Q: What surface does this minibinder cover on its target, the transcriptional regulator MraZ from an Anaerolineaceae bacterium?

Target: MFCGRYKHNIDAKGRMTVPSIYRDNTPGNVVFVTIGFDGNLVAYSRSGFEVFAQAIIAKSFTDPRVRKFKRKFLGYSAELNYDTAGRILIPAYLREFANIEDQVVIVGVGDSFEIWSPEELAKIEEDSADSEANQDYWSELDLSTRGN

Starting binder: SAEEAERAYLRAIEAHFDYFDDWERRHNAGETTPEENRRFRRELAKSVERILIAAQRWQEAEEAEQ

The predicted pose of the binder on its target:
């Protein structure tokens, strides 16, 4: 279970600290990081990555097109080991994909955590706040009259 | 159906490689711009998402038929 939001610097080599409570949920001192679908990265434990990729990994290996895609898909992913300081080295191609420079925001989302550039995360949250459906949602929550 | 979901999955994979193989050839030859490379990365993510969705739908269809 990955919860919470953390902001960290990323060093010149591309290393970022993973919160210690997240490391307890990634046995074997390894985390799998791959491209996300919102201009971010997503990180999994080994078992979480296997569940995430099950629909691709478990499909027929007899079809050459499927085998080719499996090889490419694994190339979009990185198996990263924690160093002694609890940091992972995010490869340059993943940092470039997500526009990550010197800071990250780590967001726990249950079975995985996301790694964002702060700027890209702000853009996504701003867009969500402006949606018609989002306004209705917040209006219901704001009906609470708990005063100061 | 499972058969329809399988075909959709295979078509998504074929579309992915039709796009990726062309870009890769041009990129290795030094014929892509930084803007094209950024566009490719966005399209790559979308293509992978479509494949994952199709694979999940295929798995669900097979389970429903069991």
């Amino acid at each position: 279970m990955f919860c919470g939001r953390y902001k960290h610097n990323i060093d010149a080599k591309g290393r970022m600290t993973v919160p210690s409570i997240y490391r307890d949920n990634t046995p074997g001192n390894v985390v799998f990081v791959t491209i996300g679908f919102d201009g971010n990265l997503v990180a999994y434990s080994r078992s979480g990555f296997e569940v995430f990729a099950q629909a691709i990994i478990a499909k027929s290996f007899t079809d050459p097109r499927v085998r080719k895609f499996k090889r490419k898909f694994l190339g979009y992913s990185a198996e990263l080991n924690y160093d002694t300081a609890g940091r992972i080295l995010i490869p340059a191609y993943l940092r470039e994909f997500a526009n990550i420079e010197d800071q990250v925001v780590i967001v726990g989302v249950g079975d995985s955590f996301e790694i964002w550039s702060p700027e890209e995360l702000a853009k996504i949250e701003e867009d969500s706040a402006d949606s018609e459906a989002n306004q209705d949602y917040w209006s219901e929550l704001d009906l609470s009259t708990r005063g100061n | 159906s499972a058969e329809e979901a399988e075909r959709a999955y295979l078509r998504a994979i074929e579309a992915h490689f039709d796009y990726f193989d062309d870009w890769e050839r041009r990129h290795n030859a030094g014929e892509t711009t930084p803007e094209e490379n950024r566009r490719f990365r966005r399209e790559l993510a979308k293509s992978v998402e479509r494949i994952l969705i199709a694979a999940q739908r295929w798995q669900e269809a097979e389970e429903a038929e069991q």

A: Its two helices lie over a hydrophobic patch including the target's F37, I56, F69 and F73, bordered by R65, K68 and K72. All structures and outcomes here are model predictions, not assay measurements.

Q: The first round mutates the binder with I13S, R41I, L44V and E62K. I13 touches target R65, V66 and F69, R41 touches F97, L44 touches Y76, and E62 pairs with K59. What happens?

A: Predicted binding is weaker, with no reliable pose, so the start remains the baseline. Lost packing or charge reversal could be responsible.

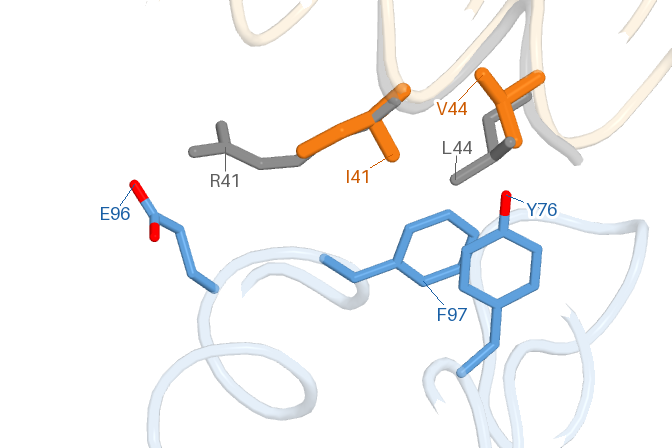
R41I and L44V overlaid on the earlier pose, with old side chains gray, new ones orange, and target Y76, E96 and F97 blue. These views use one predicted model apiece and draw its polar contacts as dashes; the discussion ignores those that don't recur across predictions.

Q: What about F17W, in helix 1, where phenylalanine rests against target K68, F69 and K72?

A: The score is about level, and the baseline stands. Tryptophan keeps those contacts and hydrogen-bonds to target R65's backbone, but the binder's E24 loses its salt bridge, perhaps offsetting that.

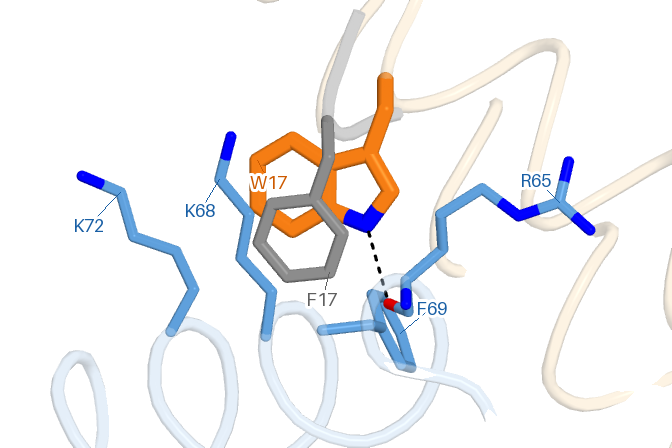
F17W with target R65, K68, F69 and K72.

Q: And N37D, at a helix 2 position without lasting target contact?

A: Computed binding goes up, making this the baseline. Aspartate makes no lasting contact either, so contacts don't explain the gain.

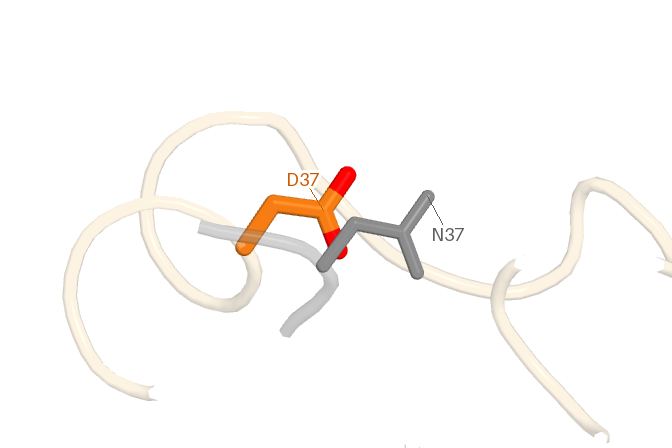
N37D, with no target residue near enough to draw.

Q: R41 now lies against target F97 and salt-bridges E96. What does R41Y do?

A: Predicted binding hardly moves, and arginine stays. Tyrosine packs against target I35, Y76 and F97, possibly trading charge pairing for comparable hydrophobic contact.

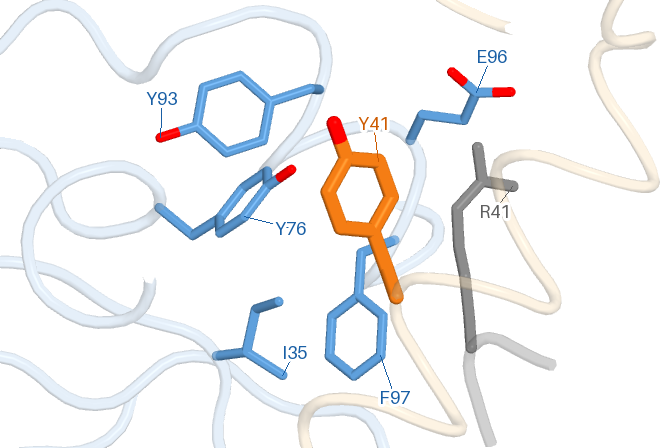
R41Y with target I35, Y76, E96 and F97.

Q: Next come L10N, I13Q and V48L. L10 grazes target D63 and V66, I13 contacts R65, V66 and F69, and V48 meets I35 and F69.

A: The variant is far inferior by the score and is dropped. No dependable pose emerges. Making two hydrophobic positions polar may be costly, though neither change is isolated.

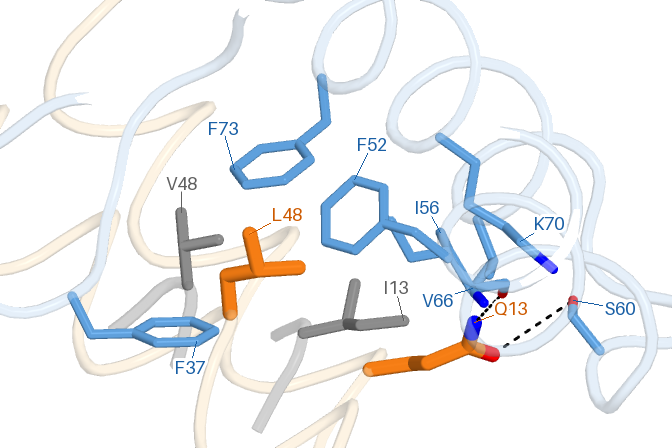
V48L and I13Q with target F37, I56, V66 and F73.

Q: How does A45G fare, where alanine sits against target F37?

A: Predicted binding is stronger, and it joins the baseline. Glycine only brushes target G36, F37 and F97, while binder L44 reaches F97 and binder K46 pairs with D38. Removing the methyl may let helix 2 settle closer.

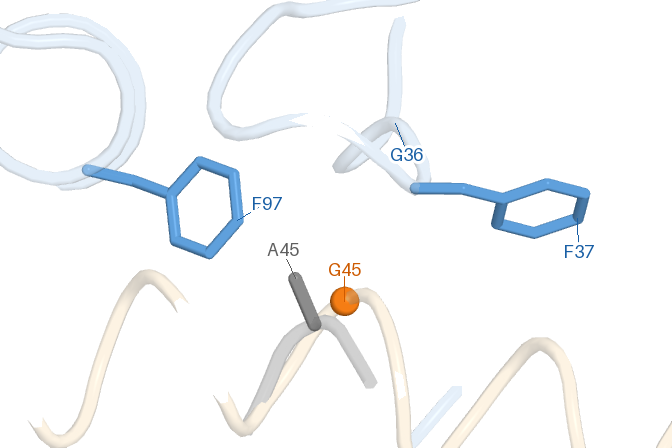
A45G with target G36, F37 and F97.

Q: What about V48L alone, with valine now touching target F73?

A: It scores about the same and isn't kept. Leucine reaches target F37, I56 and F69, but two salt bridges disappear elsewhere, possibly cancelling the benefit.

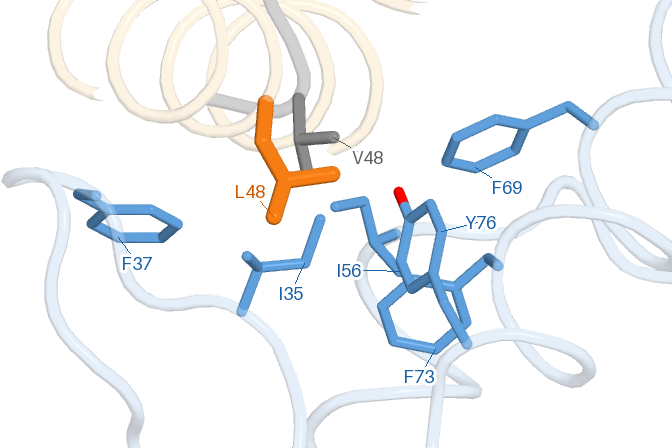
V48L with target F37, I56, F69 and F73.

Q: F17Y adds a hydroxyl to the ring lying against target K68, F69 and K72. The result?

A: Computed binding goes down sharply, so phenylalanine stays. Tyrosine touches only target R65 and K68, suggesting that its polar tip fits poorly beside F69.

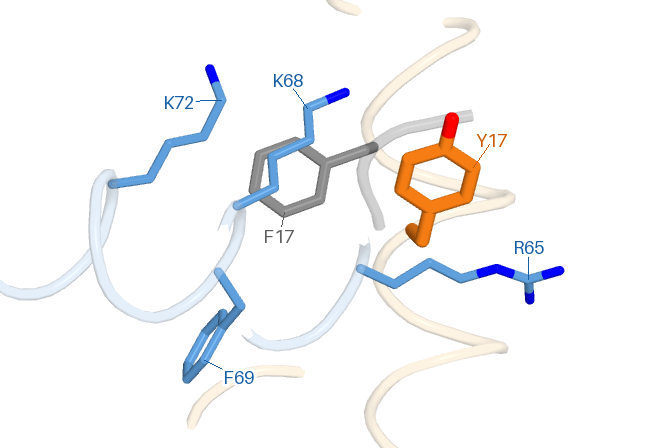
F17Y with target R65, K68, F69 and K72.

Q: And I13L, where isoleucine contacts target R65, V66 and F69?

A: Predicted binding is much weaker, and the baseline holds. Leucine touches the same residues, and although binder L10 loses R65, the contacts don't account for so large a drop.

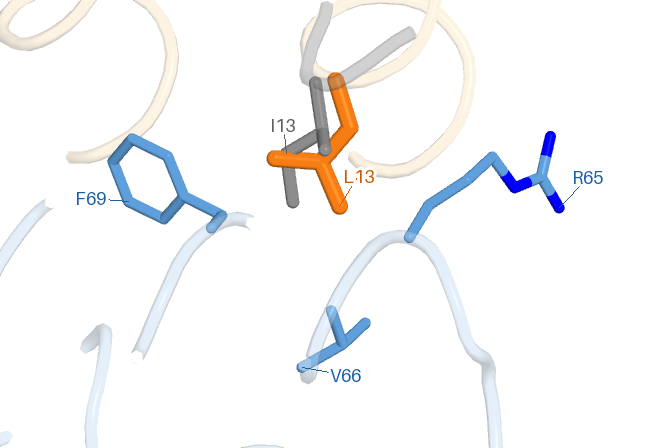
I13L with target R65, V66 and F69.

Q: W58, late in helix 2, currently has no stable contact. What of W58K?

A: The score is essentially unchanged, and tryptophan remains. Lysine just grazes target A58, so this position probably contributes little.

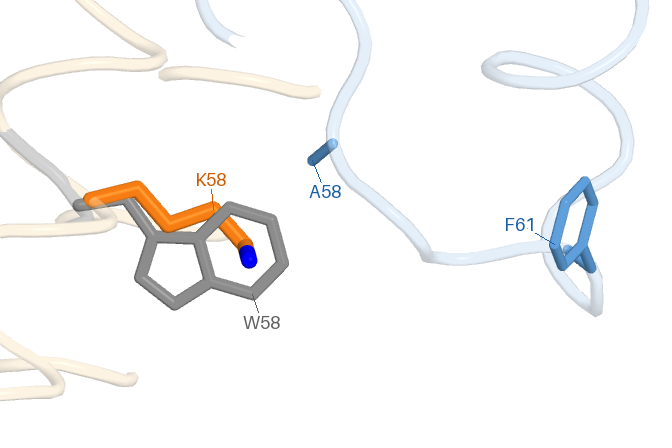
W58K with target A58 and F61.

Q: Now take L10S, F17W and E62D. L10 touches target R65, F17 touches K68, F69 and K72, and E62 pairs with K59.

A: Computed binding falls steeply, without a trustworthy pose, and all are discarded. F17W alone was neutral earlier, which casts suspicion on the two shortened side chains, or the combination.

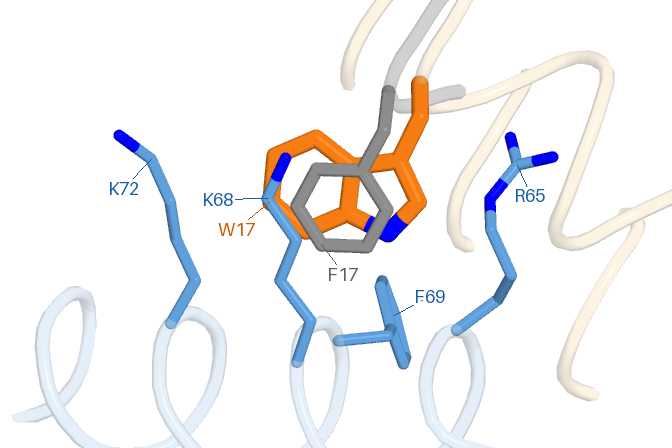
F17W with target R65, K68, F69 and K72.

Q: What about F17L, H27F and L52Y? F17 has those same partners, H27 has no steady one, and L52 contacts target F37, A55 and I56.

A: This set is superior by the score and becomes the baseline. L17 adds target R65, Y52 adds target F52, and F27 stays out of contact. Tyrosine may fill the aromatic patch better, but the credit cannot be divided.

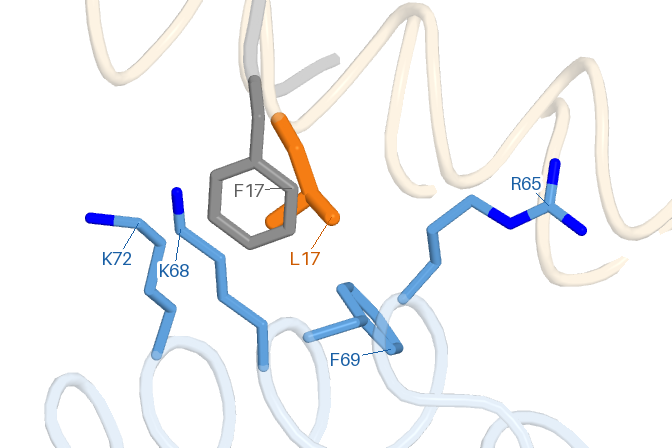
F17L with target R65, K68, F69 and K72.

Q: Consider L10V, E14M, L17E and A55V. L10 touches target D63, E14 salt-bridges R65, L17 spans R65, K68, F69 and K72, and binder A55 meets I56.

A: Predicted binding is far weaker, so none is kept. M14 cannot pair with target R65, V10 only skims D63, and V55 adds target A55. E17 pairs with K72 but puts charge beside F69, one plausible cost among several.

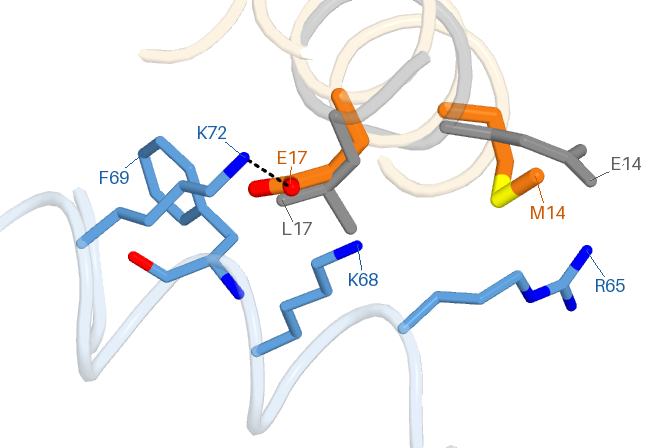
L17E and E14M with target R65, K68, F69 and K72.

Q: And L10A, E14D and E62A, whose old side chains engage target D63, R65 and K59, respectively?

A: Computed binding goes down, leaving the baseline in place. D14 keeps the salt bridge, while both alanines lose contact, which may explain the decline.

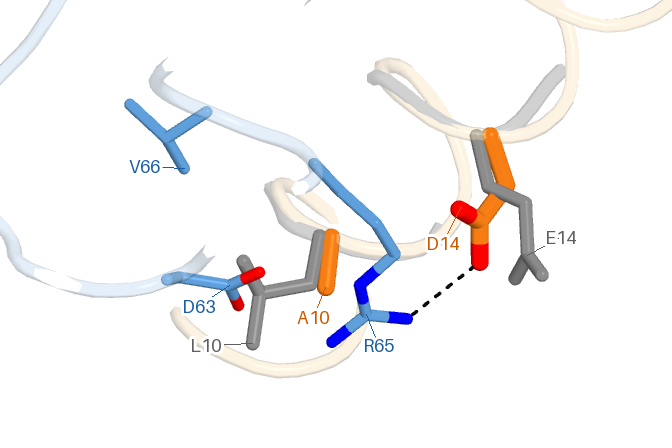
E14D and L10A with target D63, R65 and V66.

Q: F20 rests on target K72 and Y76. How does F20L compare?

A: It roughly ties and is set aside. Leucine keeps both contacts, so a ring seems unnecessary here.

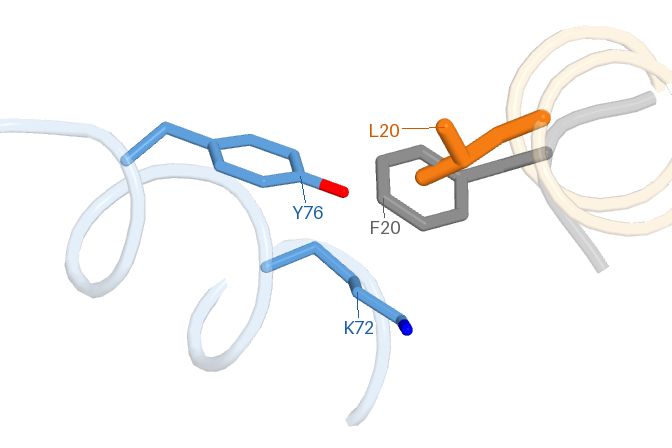
F20L with target K72 and Y76.

Q: What does I13L do on this baseline, where isoleucine touches target R65 and F69?

A: Predicted binding is about equal, and isoleucine stays. Leucine adds target V66. Its earlier penalty is gone, perhaps because nearby binder position 17 is now smaller.

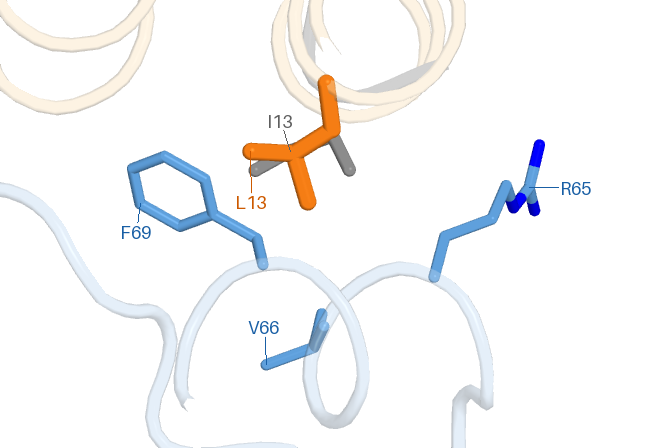
I13L with target R65, V66 and F69.

Q: And L17Y, replacing the leucine against target R65, K68, F69 and K72?

A: It is inferior by the score and is dropped. Tyrosine hydrogen-bonds to the backbone of target R65 and F69, but the pose shifts, and binder F20 and D21 lose K72. Again, the hydroxyl seems hard to accommodate.

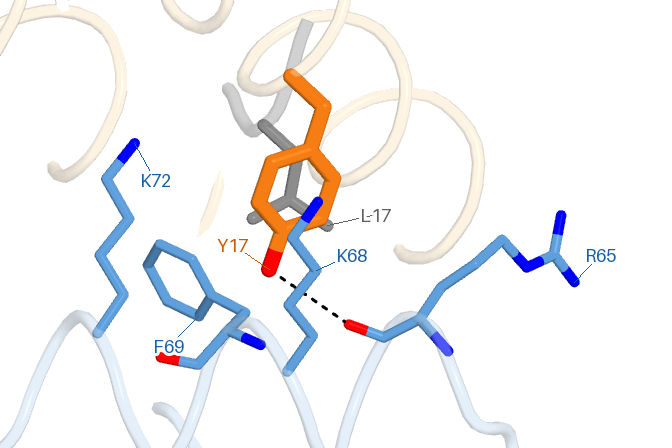
L17Y with target R65, K68, F69 and K72.

Q: Suppose E3R, I13L and V48L come together. E3 has no stable contact, I13 touches target R65 and F69, and V48 only grazes I35, F37 and I56.

A: Computed binding goes up, and all three enter the baseline. L48 packs against target I35, F37, I56, F69 and F73, L13 adds V66, and R3 makes no lasting contact. Fuller packing may help, though neither leucine helped alone on earlier baselines.

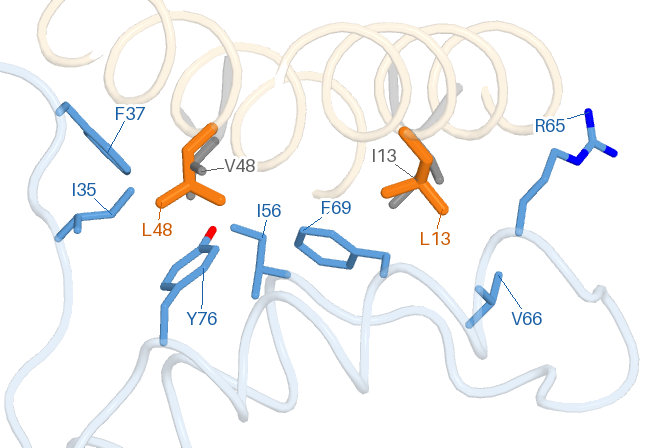
V48L and I13L with target I35, F37, I56, V66 and F69.

Q: What about H16W, L44V, K46H and I51V? H16 touches target F69 and hydrogen-bonds to Y76, L44 meets I35 and F97, K46 pairs with D38, and I51 contacts I56 and F69.

A: Predicted binding is stronger, and the set is adopted. W16 lies against target I35, F69, K72 and F73, while H46 hydrogen-bonds to D38 and, backbone to backbone, F37. V44 retains F97, and V51 keeps both partners. The smaller valines may make room for tryptophan, though no mutation is isolated.

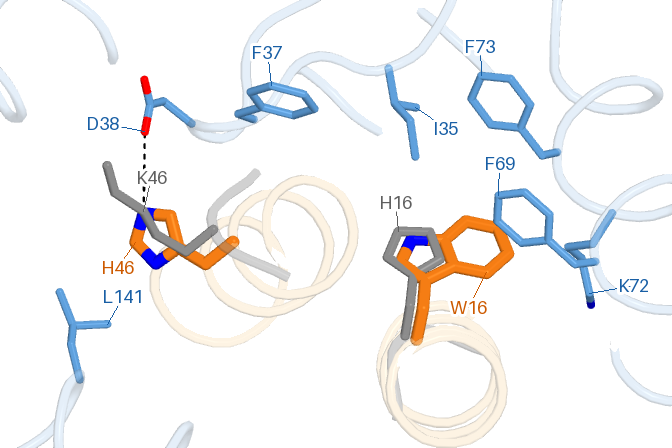
H16W and K46H with target F37, D38, F69, K72 and F73, the old binder overlaid on the new pose.

Q: Which design is best overall?

A: That one, with a confidently modelled interface and far stronger predicted binding than the start: SAREAERAYLRALEAWLDYFDDWERRFNAGETTPEEDRRFRREVGHSLERVYIAAQRWQEAEEAEQ

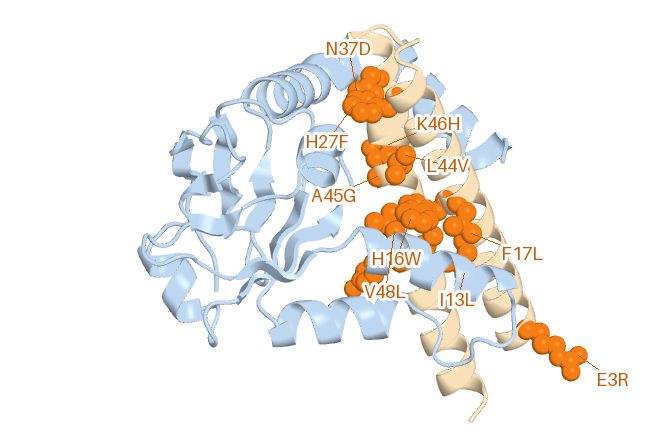
The final complex, target pale blue and binder pale orange, with side chains that differ from the start as orange spheres.

Q: So what does this target want from a binder?

A: The predictions favor a hydrophobic center, with binder L13, W16, L48, V51 and Y52 covering the target's patch around F37, I56 and F69, and glycine at binder position 45. Position 17 suits leucine or phenylalanine, and position 20 accepts either.

At the rim, the best model pairs binder E14 with target R65, and binder D21 and E24 with K72. Binder R38, R41 and R42 meet the target's acidic E119, E120 and D127. Binder D37 is also favored, for reasons the contacts leave open.

The predictions argue against tyrosine at binder position 17 and, less surely because the mutations came in groups, against charge there, polar residues at 13 or smaller ones at 10. Swapping isoleucine for leucine at 13 appears to depend on the rest of the binder.